# Substitutions in a minibinder against a Haloferacales hydrogenase maturation protease

An isoleucine on a target helix is the landmark of this site on the Haloferacales hydrogenase maturation protease, with leucine and aromatic side chains of a 63-residue helical minibinder gathered around it. The structures here are computed, and every binding outcome is inferred from them rather than measured.

Target: MRDSDGSGSLDPQSAAERGQTVSDQPRPGSGHGHSKGRSYGTTAGLIAGDRSASQLVVGVGYPYLSDLAVGNVVADRLGKCQLPDVAVADCSHTPIAAYQTITVGEYDTVVVVGARKRGDGLNTGTPSADPGRIHTYPTADVPVPESDIVDRLAECAMGSNTVENVVITTKALGEFPADSTVIDIEPEYDSWGLTVDEFSPSVADRFDDLLDRVLECLERDYSLE

Starting binder: SRRDELFAMLIAHTMFAENGGNIDPEDDAAVQELADEYRGYSGKTMSLATLRRILKEAKKQFD

Folding the sequences together gives this model.
Amino acid sequence: MRDSDGSGSLDPQSAAERGQTVSDQPRPGSGHGHSKGRSYGTTAGLIAGDRSASQLVVGVGYPYLSDLAVGNVVADRLGKCQLPDVAVADCSHTPIAAYQTITVGEYDTVVVVGARKRGDGLNTGTPSADPGRIHTYPTADVPVPESDIVDRLAECAMGSNTVENVVITTKALGEFPADSTVIDIEPEYDSWGLTVDEFSPSVADRFDDLLDRVLECLERDYSLE
Amino acid sequence: SRRDELFAMLIAHTMFAENGGNIDPEDDAAVQELADEYRGYSGKTMSLATLRRILKEAKKQFD
């Protein structure tokens, strides 16, 4: 790793994009768009807390894709709550950051939350078998078939960061803390929406229950500021 | 180790995705770029021969 010296000053409109990759910034070689500017920080996915927290919540999803954004919305909501001793990550954009955020920290527990389709024909546009149904299960229960690992890594690199792929990638490259859980909800809609949280009625009606399930795994009472 | 090579594989696929598949594993500069990225992310080193093999595997899968 060559230099990771401070981020350059950029205009305000770039801050959000750079903030997702910036902890980290490009330092052009002789000042000209150098590829060595990539961030290698282990906090790239965190939106609240830090790696000294004992618990991590990881939201996984696709902003603006209807029910597939539910993990991103949970992460945003919990991040704004500023829960003591809880870090929150949105790990939807960079598979390397997702794996590193989960495994480099010394978290006692990790909760992964997002949408996951079930049933035959898991195609875009097809609802899950039982939309709105919430599932809670240990990360240990997610199978990691050796024959699939490289394909799943490739899917993640191409931007397919589903709950299943994040869990499989993390287990292939490292380990979850032993007390780690997936909480997923079956989606109905996966079409582009006008807002980041444009859920189907099936998911919208269950969103508070989903949030309560995440808080229960953290053994936390909901705390309004 | 196997996990180290899988991580290098993830990095290689990320490089291909970022470059639209336009990476030549026989180009020493491309292999050196993978080496630099792997060291940046992991803090470790891996032989260039192993990294070239990984880059070739990633290209085969990308294509």
């Amino acid at each position: 790793m060559r230099d990771s010296d401070g981020s350059g000053s950029l205009d305000p409109q770039s801050a959000a994009e750079r903030g997702q990759t910036v902890s980290d910034q490009p330092r052009p070689g002789s000042g000209h768009g150098h590829s060595k500017g990539r961030s290698y920080g282990t906090t790239a996915g965190l939106i609240a807390g830090d790696r000294s927290a004992s618990q991590l919540v990881v939201g996984v999803g696709y902003p603006y894709l209807s029910d597939l954004a539910v993990g991103n919305v949970v992460a945003d909501r919990l991040g704004k709550c500023q829960l003591p001793d809880v870090a929150v990550a949105d790990c939807s954009h960079t598979p390397i950051a997702a794996y590193q955020t989960i495994t480099v920290g010394e978290y006692d527990t990790v909760v992964v939350v997002g949408a996951r389709k079930r049933g035959d024909g898991l195609n875009t546009g097809t609802p899950s078998a039982d939309p709105g149904r919430i599932h809670t299960y240990p990360t240990a229960d997610v199978p990691v078939p050796e024959s699939d690992i490289v394909d799943r890594l490739a899917e993640c690199a191409m931007g397919s960061n589903t709950v299943e792929n994040v869990v499989i990638t993390t287990k292939a490259l490292g380990e979850f803390p032993a007390d780690s859980t997936v909480i997923d909800i079956e989606p109905e809609y996966d079409s582009w929406g006008l807002t980041v949280d444009e859920f189907s009625p099936s998911v919208a009606d269950r969103f508070d229950d989903l949030l309560d399930r995440v808080l229960e795994c953290l053994e936390r009472d909901y705390s309004l500021e | 180790s196997r996990r180290d090579e899988l991580f290098a594989m993830l990095i290689a696929h990320t490089m291909f995705a970022e470059n639209g598949g336009n990476i030549d594993p026989e180009d020493d500069a491309a292999v050196q770029e993978l080496a630099d990225e792997y060291r940046g992310y992991s803090g470790k080193t891996m032989s260039l021969a192993t990294l070239r093999r990984i880059l070739k595997e990633a290209k085969k899968q990308f294509d």

That isoleucine is the target's Ile96. Each mutant is built on the template, meaning the best design so far, and compared with it.

## F7L/E37A

The binder's Phe7, in helix 1, rests against target Ile96, Tyr99 and Leu173, while its Glu37, in helix 2, pairs with target Arg38 and hydrogen-bonds to Tyr40. Once F7L/E37A is made, the predicted interaction is undermined. The mutant cannot be placed reliably, and either the lost ring or the lost carboxylate could be responsible.

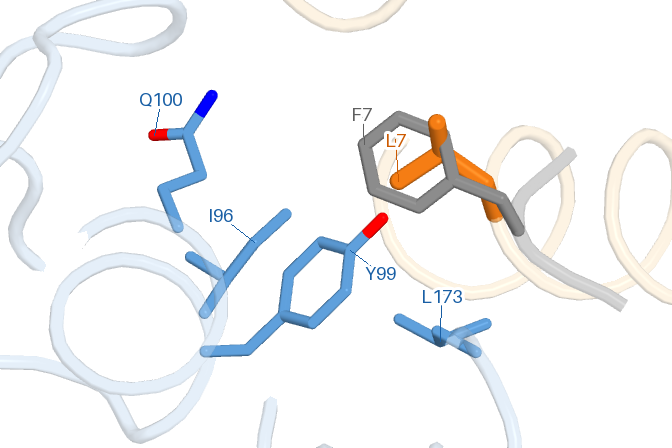
F7L beside target Ile96, Tyr99, Gln100 and Leu173, with the old side chain gray, the new one orange and target residues blue. Throughout, dashed lines are the polar contacts of just the one model drawn; the text goes by what most predictions agree on, which may be fewer bonds.

## D36K

Asp36, in binder helix 2, only grazes target Lys36 and Tyr40. With D36K, the binder likely ranks alongside the template. The pose shifts and the lysine finds no lasting partner, suggesting that charge matters little here. Asp36 stays.

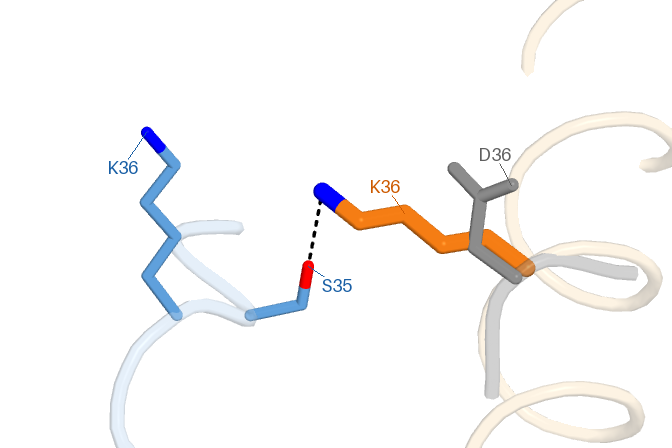
D36K near target Ser35 and Lys36.

## R3Y

Arg3, in binder helix 1, lies against target Leu173 and Gly174, hydrogen-bonds to the Gly174 backbone and forms a salt bridge with Glu175. The R3Y mutant's engagement likely fades sharply. No dependable pose emerges, plausibly because tyrosine cannot reproduce arginine's charge and flexible reach toward this loop.

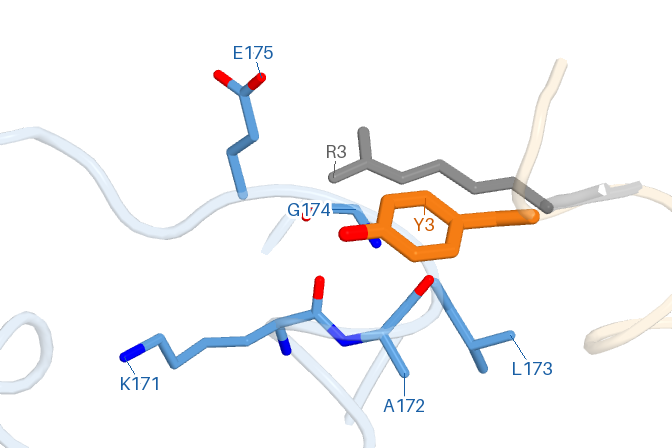
R3Y laid onto the earlier design's pose, with target Lys171 through Glu175.

## E37I

This substitution removes the binder carboxylate that meets target Arg38 and Tyr40. Given E37I, predicted binding drops. The binder's placement becomes uncertain, and a reasonable inference is that this target loop prefers a polar, acidic partner.

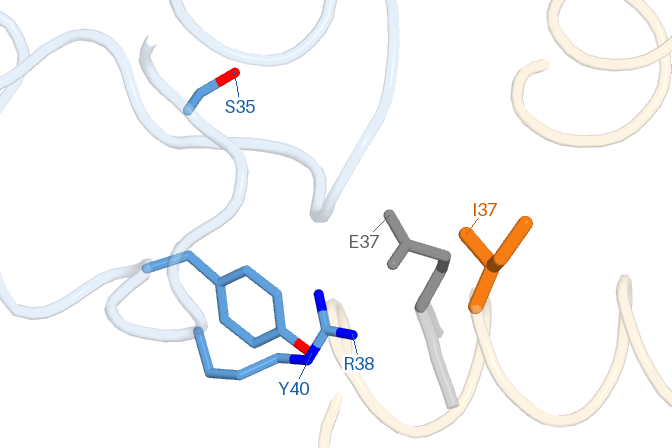
E37I beside target Ser35, Arg38 and Tyr40.

## Q61Y/F62Y

In binder helix 3, Gln61 hydrogen-bonds to target Asp151 and the Val150 backbone, and Phe62 leans on target Met158. When Q61Y/F62Y is applied, contact with the target should strengthen.

Tyr61 gives up the backbone bond but keeps one to Asp151, and it spreads over target Val150, Asp151 and Ala154. Tyr62 still meets Met158. The broader packing may explain the gain, though neither substitution is tested alone. Both enter the template.

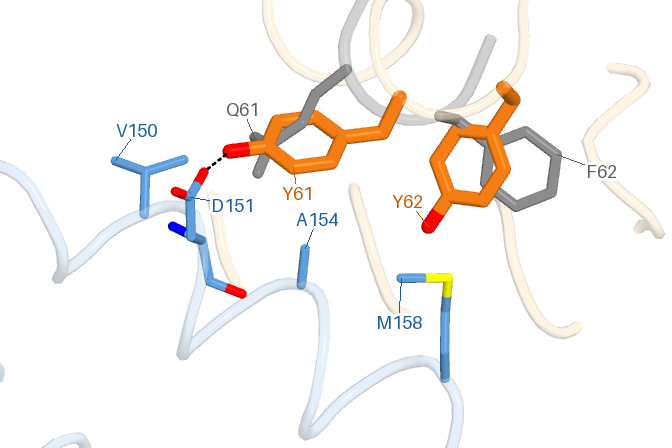
Q61Y/F62Y with target Val150, Asp151, Ala154 and Met158.

## E33K

Glu33, in binder helix 2, merely brushes target His32 and Ser35. Once E33K is made, the modelled interaction is preserved at about the template's level. The lysine holds no stable contact, as suits a peripheral position, and is not carried forward.

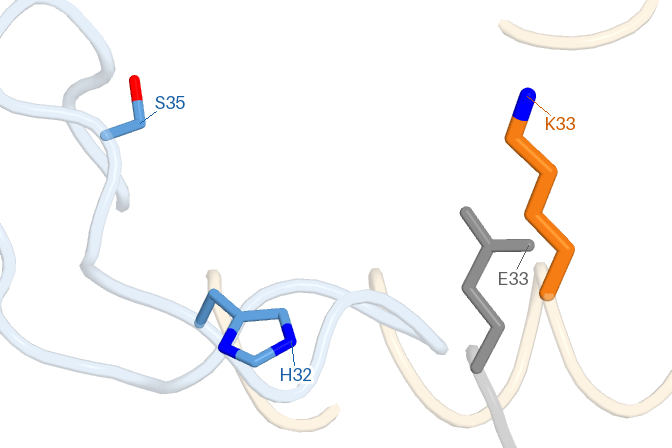
E33K near target His32 and Ser35.

## E33Y/Y41F

Binder Glu33 now changes together with Tyr41, also in helix 2. That tyrosine nestles against target Arg38, Tyr40 and Ile96, with a hydrogen bond to Arg38 and a backbone hydrogen bond to Gln100. With E33Y/Y41F, the binder likely ranks far below the template.

Phe41 retains only the packing against Tyr40 and Ile96, Tyr33 finds no regular partner, and binder Glu37 loses its bond to Tyr40. Removing the hydroxyl may unsettle this polar network, but Tyr33 could share the blame.

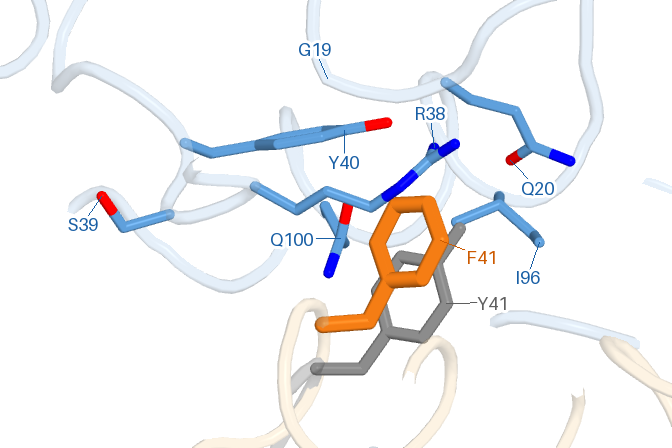
Y41F among target residues including Arg38, Tyr40, Ile96 and Gln100.

## T14V

Thr14, in binder helix 1, touches target Ile96. The T14V mutant's engagement likely intensifies. Valine keeps that contact and adds target Ala157, so trading a hydroxyl for a methyl probably suits this nonpolar patch.

The predicted gain comes even though binder Ala17 leaves target Met158, and binder Glu18 and Tyr41 lose their polar links to target Arg38. Val14 joins the template.

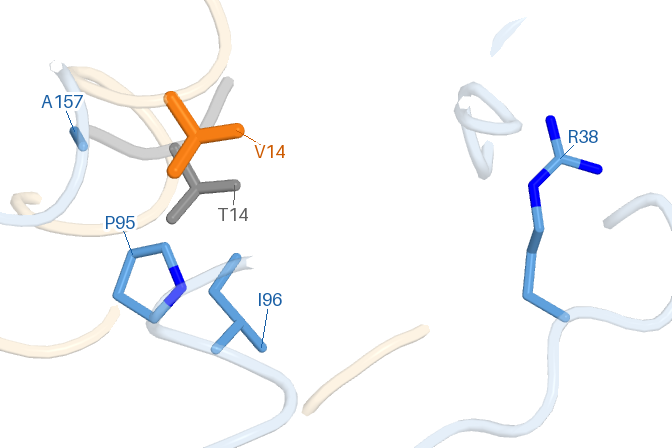
T14V with target Arg38, Pro95, Ile96 and Ala157.

## R3N

In this template, binder Arg3 hydrogen-bonds to the backbone of target Ala172 and Gly174 and lies along Leu173. Given R3N, computed binding drops steeply. The pose moves, and asparagine only skims Ala172 and Leu173. Taken with R3Y, this suggests that hydrogen-bonding ability is insufficient without arginine's shape or charge.

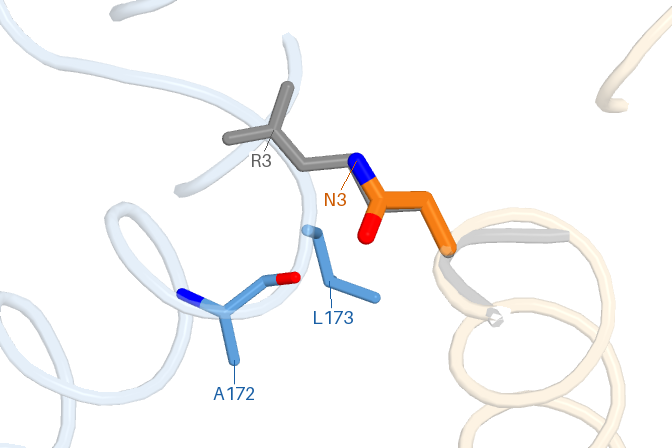
R3N near target Ala172 and Leu173, with the old binder laid onto the new pose.

## H13L

His13, in binder helix 1, sits against target Ala154. When H13L is applied, contact with the target should strengthen greatly. Leucine covers target Leu153 as well as Ala154, while binder Met9 loses its contact with Leu153. An aliphatic side chain presumably matches this greasy helix face better than a polar imidazole does. Leu13 is carried forward.

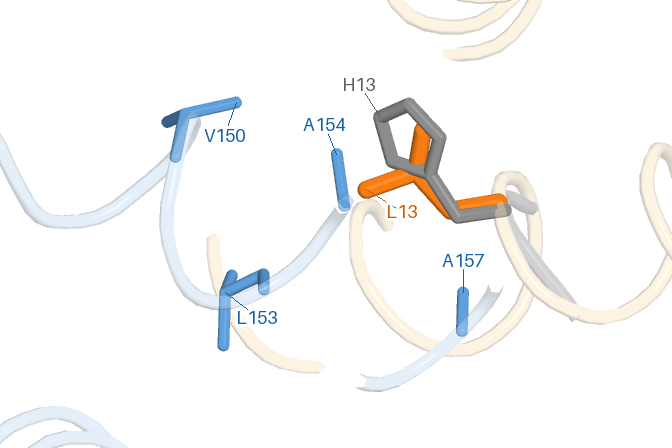
H13L with target Val150, Leu153, Ala154 and Ala157, the old binder laid onto the new pose.

## L13F/E18R

Binder Leu13 covers target Leu153 and Ala154, whereas Glu18, further along helix 1, now has no persistent contact. Once L13F/E18R is made, the predicted interaction is severely undermined.

Phe13 additionally reaches target Val150 and Ala157, binder Met9 loses Val150, and Arg18 scarcely meets target Arg27 and Pro28. The ring may be too bulky, or the charge reversal may be costly; this mutant cannot separate the two. Touching more of the target evidently need not improve the prediction.

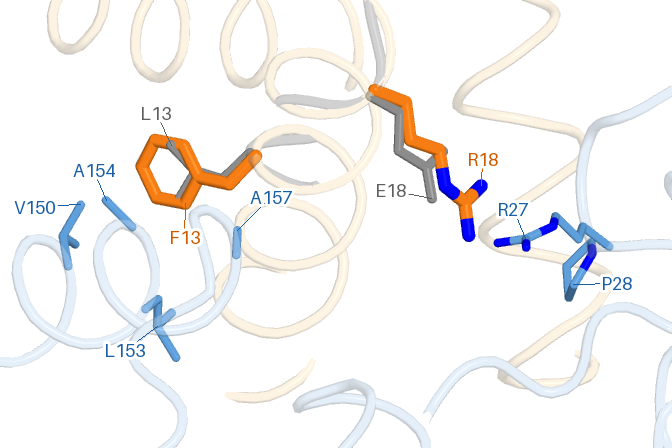
L13F/E18R with target Arg27, Pro28, Val150, Leu153, Ala154 and Ala157, the old binder laid onto the new pose.

## L10M/R39E

Leu10, in binder helix 1, fits against target Pro95, Ile96 and Leu153, while Arg39, in binder helix 2, makes no sustained contact. With L10M/R39E, the binder likely ranks far below the template.

Met10 keeps those partners and adds target Leu173, but binder Leu6 comes off Leu153, and Glu39 remains unengaged. The longer methionine might disturb neighboring packing, although an indirect effect of the charge change is also possible.

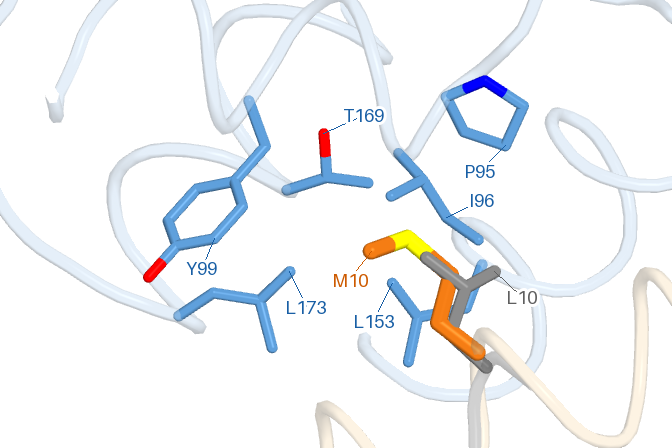
L10M among target residues including Pro95, Ile96, Leu153 and Leu173.

## E37D

Binder Glu37 currently holds just a hydrogen bond to target Tyr40. The E37D mutant's engagement likely remains steady. Aspartate keeps the bond, rests against Tyr40 and forms a salt bridge with target Arg38, with no apparent net benefit. Set beside the alanine and isoleucine mutants, this suggests that the carboxylate matters more than side-chain length. The template retains Glu37.

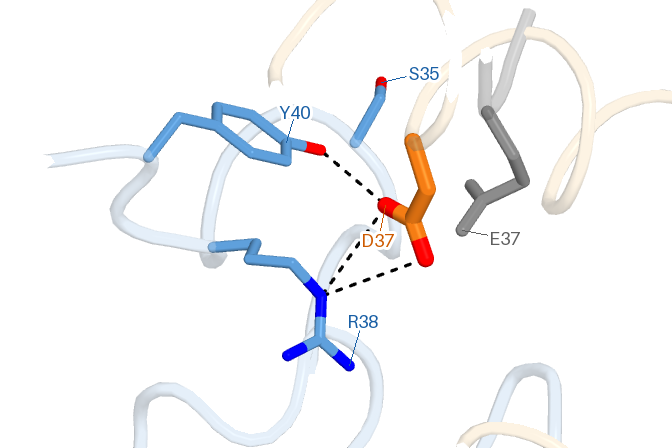
E37D beside target Ser35, Arg38 and Tyr40.

## D36G

Binder Asp36 has only a glancing contact with target Tyr40. Given D36G, expected binding stays level. Glycine makes no consistent contact, and as with lysine, the original side chain appears dispensable. The template is unchanged.

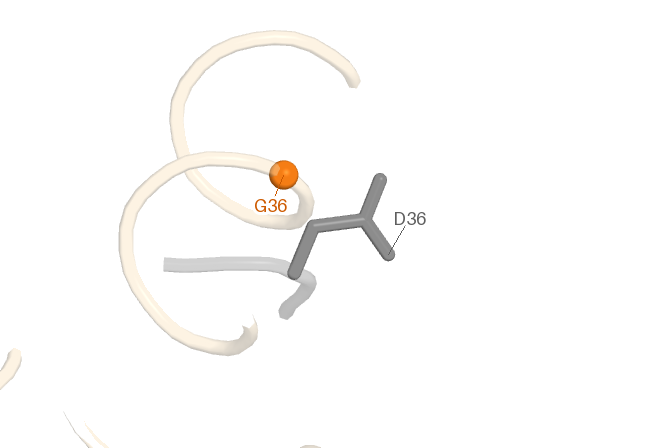
D36G, with no target residue close enough to be drawn.

## S42H

Ser42, in binder helix 2, has no settled partner on the target. When S42H is applied, contact with the target should weaken. Histidine just grazes target Tyr40, while binder Val14 loses its packing against target Ile96. The extra bulk may alter how the binder sits, though the contacts do not show how. Ser42 stays.

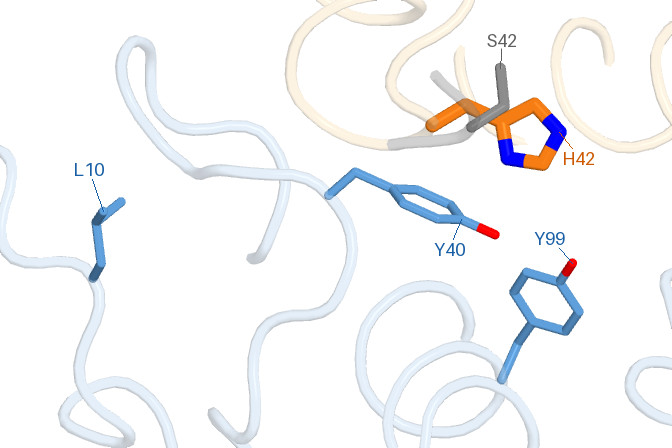
S42H with the target's Leu10, Tyr40 and Tyr99.

## The resulting design

The best design carries H13L/T14V/Q61Y/F62Y. It is predicted to bind far better than the starting binder, and its interface is modelled with confidence.

Final binder: SRRDELFAMLIALVMFAENGGNIDPEDDAAVQELADEYRGYSGKTMSLATLRRILKEAKKYYD

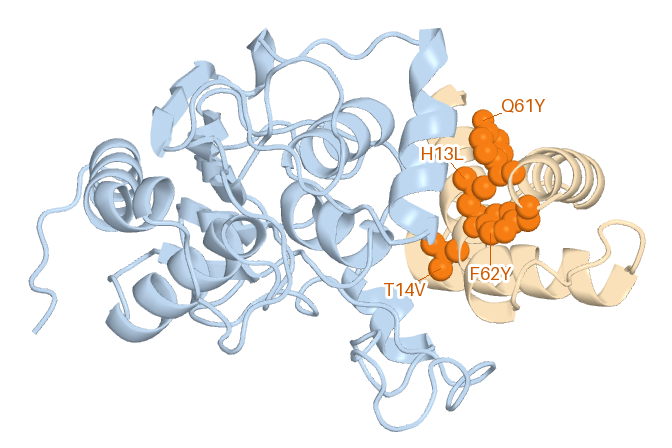
The whole final complex, with the target pale blue, the binder pale orange and side chains that differ from the start as orange spheres.

## What this target wants

The predictions favor a nonpolar face on binder helix 1. Leu6, Phe7 and Leu10 cover the target surface around Ile96, Leu153 and Leu173, and modest aliphatic side chains, leucine at 13 and valine at 14, extend that face over target Ala154 and Ala157. Near the start of the helix, Arg2 pairs with target Glu146, and arginine is strongly favored at position 3 for the target's Gly174 loop.

In helix 2, the models favor an acid at 37 facing target Tyr40, along with keeping Tyr41. In helix 3, they favor tyrosines at 61 and 62, tested only together, against the target stretch from Val150 to Met158.

Binder positions 33 and 36 tolerate the single substitutions tried. The predictions argue against replacing Arg3, making position 37 nonpolar or putting histidine at 42. They also disfavor F7L/E37A, E33Y/Y41F, L13F/E18R and L10M/R39E, without establishing which half of each pair does the harm.